User: The target is the bacterial ribonuclease VapC: MRWAILDTNVYIGHWERRLYEATLTAVRQAFVVRHSAVVLSELRRGARTREARRLVEALAQRAATPWEPNAEDWWQAGRLIRTIGDASGWDTSKRRDFQNDALIALTARRHGATVVTANSRDFGLLARELDIAVLPV

The starting binder is a nanobody, numbered sequentially along its chain: QVKLEESGGGLVQAGGSLRLSCAASGSISSIVIMGWFRQAPGKEREFVADIFFLGSKTYYADSVKGRFTIYRDNYKNTVYLQMNSLKPEDTAVYYCNAFSMSDARQYWGQGTQVTVSS

The predicted pose of the binder on its target:
Amino acid sequence: MRWAILDTNVYIGHWERRLYEATLTAVRQAFVVRHSAVVLSELRRGARTREARRLVEALAQRAATPWEPNAEDWWQAGRLIRTIGDASGWDTSKRRDFQNDALIALTARRHGATVVTANSRDFGLLARELDIAVLPV
Amino acid sequence: QVKLEESGGGLVQAGGSLRLSCAASGSISSIVIMGWFRQAPGKEREFVADIFFLGSKTYYADSVKGRFTIYRDNYKNTVYLQMNSLKPEDTAVYYCNAFSMSDARQYWGQGTQVTVSS
Repeated sequence: MRWAILDTNVYIGHWERRLYEATLTAVRQAFVVRHSAVVLSELRRGARTREARRLVEALAQRAATPWEPNAEDWWQAGRLIRTIGDASGWDTSKRRDFQNDALIALTARRHGATVVTANSRDFGLLARELDIAVLPV
Repeated sequence: QVKLEESGGGLVQAGGSLRLSCAASGSISSIVIMGWFRQAPGKEREFVADIFFLGSKTYYADSVKGRFTIYRDNYKNTVYLQMNSLKPEDTAVYYCNAFSMSDARQYWGQGTQVTVSS
């Protein structure tokens, strides 16, 4: 099965700025889109308007069985953040902000899924450390 | 505007090997993925293998892992599917597929028949 996970910034860019419409249509035709529990959590956390909350809730209803990080993914996320952060000179704030990206990437790796993202820099760093495919929008 | 042209299909006995080729032409600079699907009579088209152009990551259907290998020739914009240890269940029309970021669409070849006799 050709699986894809959409990163949080893809949903936000599409909903808020009408970005990526043609690319997302093509992705839905070429892949079976699965949903990350981490992405759903980030979307919910950031939904401050009534319209944003409605969109996130509708997405969550369609995402009947989201993929979640397992214990090994959480353990490996710590190593990835330390390794990449040390090599990149990251401060504590950036390391903390990177954790969800690491968890999304590790979950995608375990399921053999492609990550579709507007943040090709951060997922590029992850793809060098993990054997995953990244499709930038 | 991408054109995909498959070749290398044919009749082979069980246990044999074939190599499929897919040559891409046209506006190929924005292709990010090429791959193979197959469709047996009366069945839905199913995924076989992908290769990502960035980083050369490959994916395979469970039914072909260890028997099929996808690889590319960057100089010829051609993707190959080496099929070993073929089984009658591998009998299908094999379609090349490409995903283009700039066109925001996928492209399909015309298909090539692979028939595996017992």

How does it sit on the target?

Expert: It has no reliably predicted position. Every structure and binding effect discussed here is computed, not measured.

User: The first candidate is Met101Ala, in the binder's CDR3 loop, where methionine has no assignable contacts. How does binding respond?

Expert: Predicted binding is impaired. The variant also lacks a settled pose, so contacts cannot explain why.

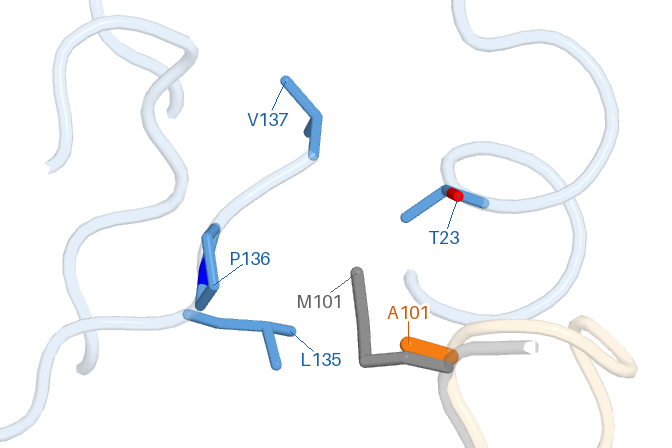
Met101Ala near target Thr23, Leu135, Pro136 and Val137, with the old side chain gray, the new one orange and target residues blue. Each close-up shows one of several predicted models, with close polar atoms joined by dashes; only those that persist from model to model count as bonds in the text.

User: Would Lys57Ile, at a CDR2 position with no known partner, make the binder better?

Expert: Probably not; it looks worse in the model. Removing this charge leaves the placement uncertain.

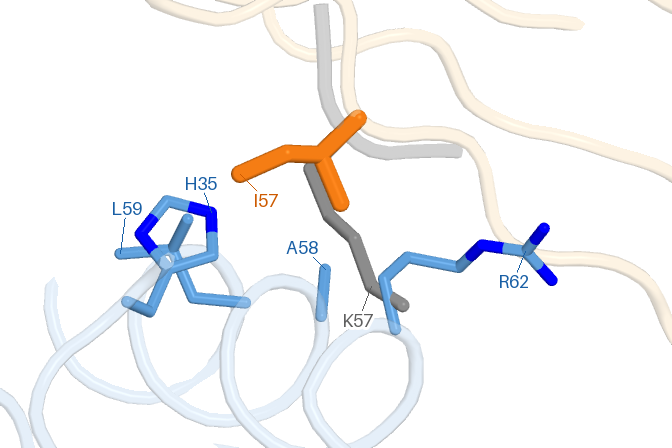
Lys57Ile in overlay, with target His35, Ala58, Leu59 and Arg62.

User: Is Asp50Asn in CDR2 with Arg105Thr in CDR3 worth pursuing? Neither original residue has defined contacts.

Expert: No, predicted binding is worse. No clear pose emerges, and the two charge removals cannot be judged separately.

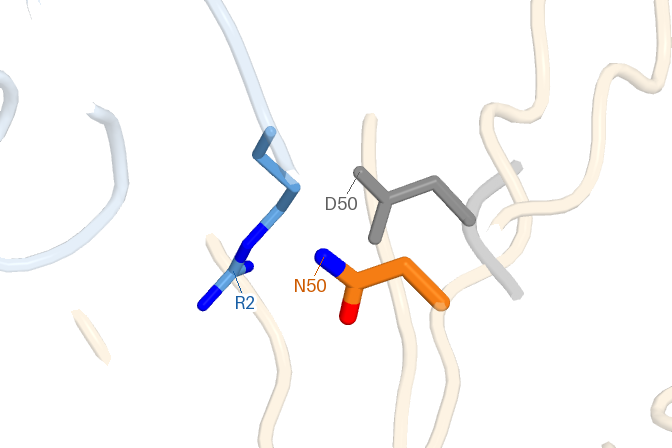
Asp50Asn with target Arg2.

User: Characterise the outcome of Phe52Met in CDR2, where the ring has no established partner.

Expert: Impaired binding is predicted. With a flexible chain replacing the ring, the binder remains unplaced.

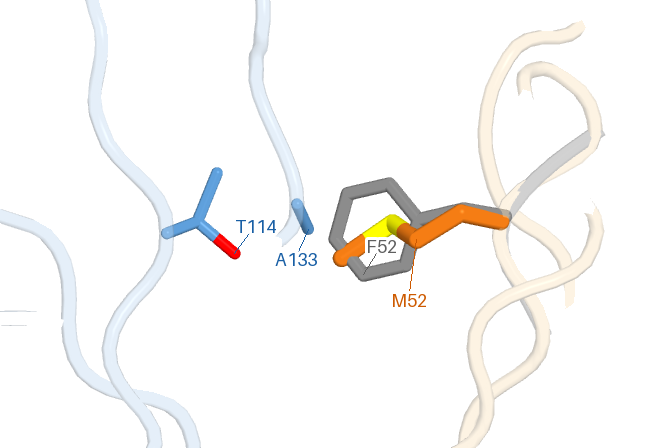
Phe52Met with target Thr114 and Ala133.

User: Would Phe52Leu, replacing that same ring, help?

Expert: Probably not; modelled binding is worse, again without a dependable pose to interpret. The starting design remains the current lead.

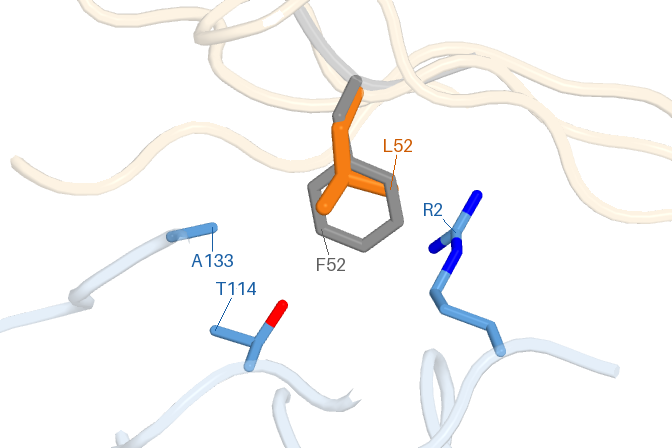
Phe52Leu in overlay, with target Arg2, Thr114 and Ala133.

User: Is Tyr59Arg in CDR2 with Phe99Gly in CDR3 worth pursuing? Neither ring has assigned contacts.

Expert: No, it is expected to bind worse. The pose stays unresolved, and either swap could be responsible.

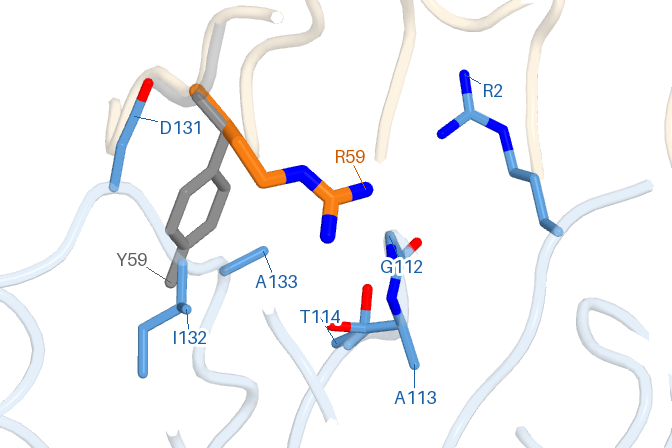
Tyr59Arg in overlay, with target Arg2, Gly112 to Thr114 and Asp131 to Ala133.

User: Characterise Gly55Gln in CDR2, where glycine has no identifiable partner.

Expert: Predicted binding improves, making this the current lead. A definite pose appears, with Gln55 resting against target Ala133 and Val134 and hydrogen bonding to the Val134 backbone. Those residues lie in a strand, whose available backbone groups plausibly give a polar residue an anchor.

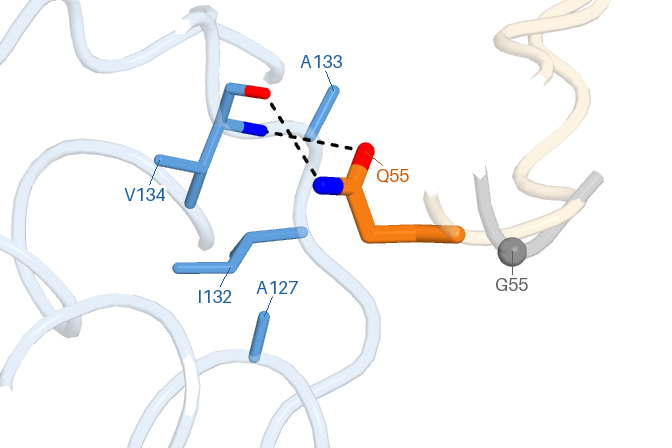
Gly55Gln with target Ala127, Ile132, Ala133 and Val134.

User: Would Lys57Ile help in this background? Lys57 now lies along target Asp131, Ile132 and Ala133, with a salt bridge and a backbone hydrogen bond to Asp131.

Expert: Probably, yes: predicted binding improves, and the swap is kept. Ile57 contacts target Asp131 and Ile132 without those polar bonds. Binder Tyr59 gains packing with target Ala113, while Gln55 loses it with Ala133. Nonpolar fit may be worth more here than an exposed charge pair. The same swap looked worse earlier, perhaps because it needs Gln55 to establish the pose.

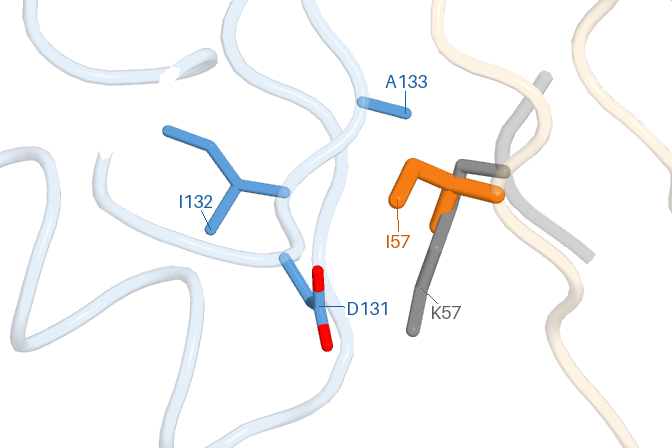
Lys57Ile with target Asp131, Ile132 and Ala133.

User: Is Tyr59Ser worth pursuing? Tyr59 covers target Gly112, Ala113 and Ala133, hydrogen bonding to both alanines' backbones.

Expert: No, predicted binding is far worse, and the pose becomes uncertain. Serine keeps a hydroxyl but is probably too short to span this patch.

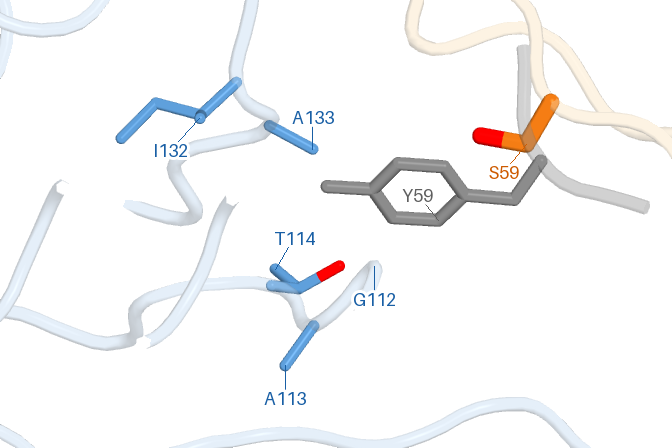
Tyr59Ser with target Gly112, Ala113, Thr114, Ile132 and Ala133.

User: Characterise Met101Leu. In the current lead, Met101 only grazes target Thr23, Leu135, Pro136 and Val137.

Expert: Computed binding improves, giving a new lead. Leu101 settles against target Leu135, as does binder Phe99, while binder Ile33 loses that contact. Gln55 regains target Ala133, and binder Gln106 hydrogen bonds to the backbone of target Gln29. Leucine's branched shape seems to suit this greasy spot better than flexible methionine, with more bulk than the alanine tried earlier.

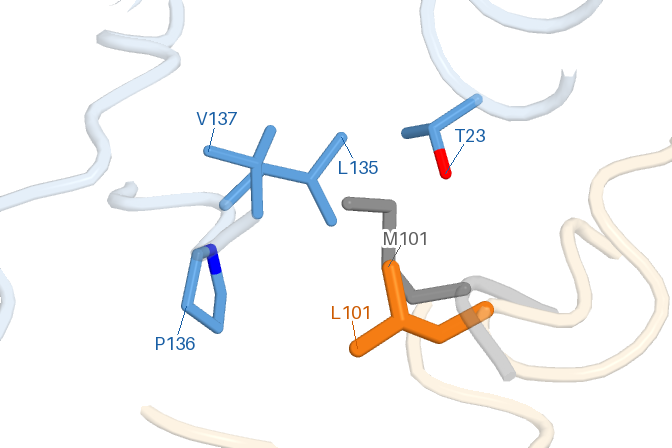
Met101Leu with target Thr23, Leu135, Pro136 and Val137.

User: Would Ser30Gly with Phe52Asn make it better? Ser30, in CDR1, makes no lasting contact, and Phe52 leans on target Thr114 and Ala133.

Expert: Probably, yes; the predicted gain is large, and both swaps carry forward. Gly30 stays free of steady contact, Asn52 touches Ala133 alone, and binder Ile57 picks up Ala133. A smaller, polar residue at 52 might let CDR2 nestle closer, or glycine might relax CDR1. Neither swap is tested alone, so the credit cannot be assigned.

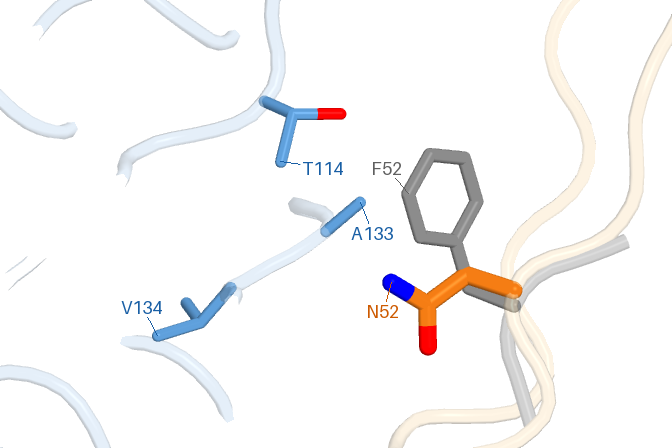
Phe52Asn with target Thr114, Ala133 and Val134.

User: Is Gln55Leu worth pursuing? Gln55 sits against target Ala133 and Val134, bonded to the latter's backbone.

Expert: No, modelled binding is far worse, with no trustworthy pose. Leucine is similar in size but lacks the amide. Since glycine also leaves the binder unplaced, the polar group probably matters.

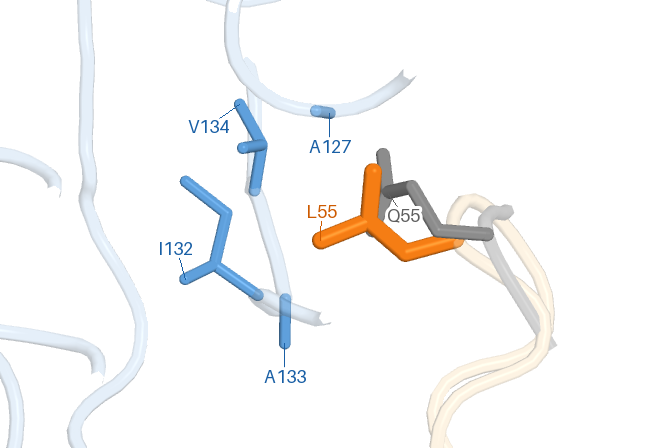
Gln55Leu in overlay, with target Ala127, Ile132, Ala133 and Val134.

User: Characterise the reversal Ile57Lys. Ile57 currently lines target Asp131, Ile132 and Ala133.

Expert: Predicted binding is greatly impaired. Lysine touches the same residues and restores both polar bonds to Asp131, but binder Tyr59 loses packing with target Ala113, and binder Phe99 with target Phe31. Accommodating lysine may shift the binder enough to cost more than the salt bridge returns.

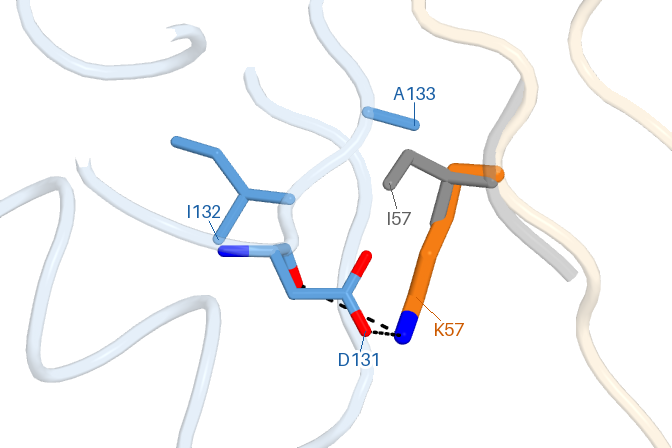
Ile57Lys with target Asp131, Ile132 and Ala133.

User: Would Tyr59Gln help? Tyr59 still contacts target Gly112, Ala113 and Ala133, with its backbone hydrogen bonds to the alanines.

Expert: Probably not; predicted binding looks about unchanged, so tyrosine stays. Gln59 merely brushes those residues and target Thr114, so contacts don't explain the tolerance. Its greater reach than serine may help, or the improved lead may be more forgiving.

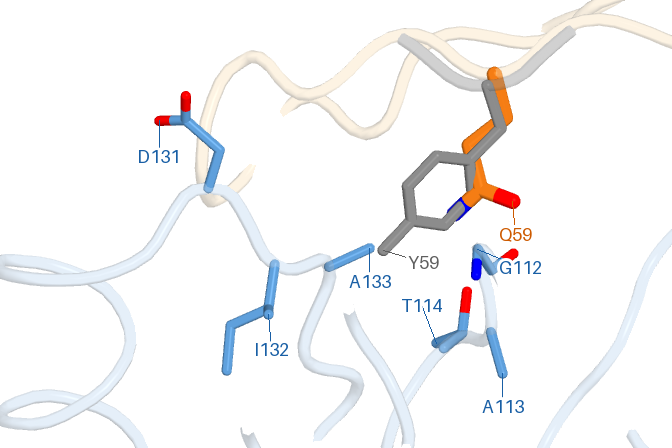
Tyr59Gln with target Gly112 to Thr114 and Asp131 to Ala133.

User: Is Ile33Gly in CDR1 worth pursuing? Ile33 rests on target Phe31.

Expert: No, it is predicted to bind far worse, and its placement becomes unreliable. Glycine removes the hydrophobic contact and may also loosen the loop.

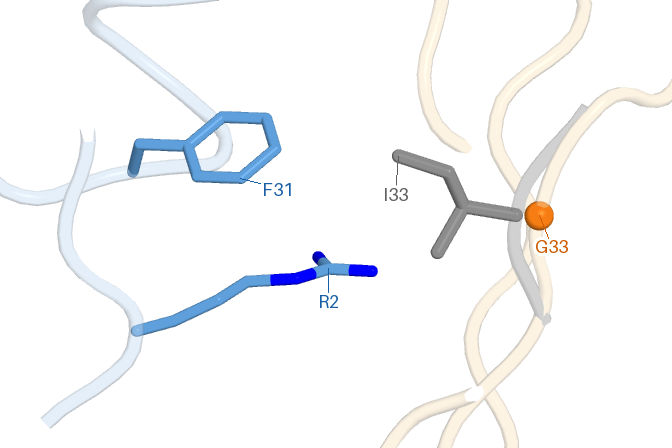
Ile33Gly in overlay, with target Arg2 and Phe31.

User: Which design comes out best?

Expert: The one carrying Ser30Gly, Phe52Asn, Gly55Gln, Lys57Ile and Met101Leu. It has a confidently modelled interface and far better predicted binding than the start.

Its sequence is: QVKLEESGGGLVQAGGSLRLSCAASGSISGIVIMGWFRQAPGKEREFVADINFLQSITYYADSVKGRFTIYRDNYKNTVYLQMNSLKPEDTAVYYCNAFSLSDARQYWGQGTQVTVSS

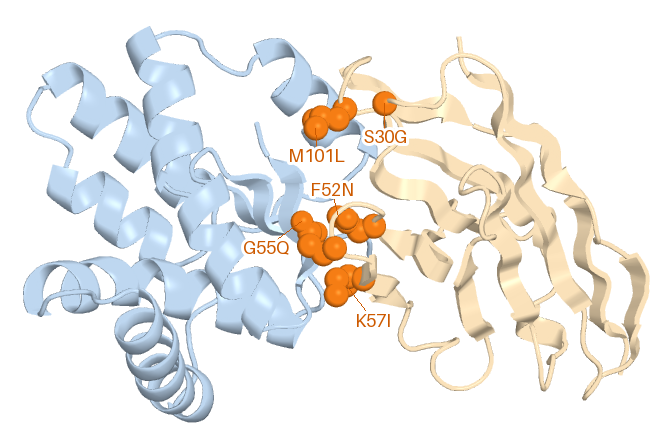
The final complex, with the target pale blue, the binder pale orange and changed side chains as orange spheres.

User: What does this target want from a binder?

Expert: The predictions favor CDR2 lying along the target strand from Ile132 to Pro136. That means polar glutamine at binder position 55 beside the Val134 backbone, nonpolar isoleucine at 57, and tyrosine at 59, though glutamine is tolerated there. Asn52 is supported only together with Gly30.

They also favor hydrophobic cover for target Phe31, Leu135 and Pro136, shared among binder Ile33, Leu54, Phe99 and Leu101. Target Arg2 is held by a salt bridge from binder Asp50, a hydrogen bond from Asn97 and the framework rings of Phe37 and Phe47, though none of these is tested alone.

In this pose, the predictions argue against leucine at binder position 55, serine at 59, glycine at 33, and lysine at 57, despite its salt bridge.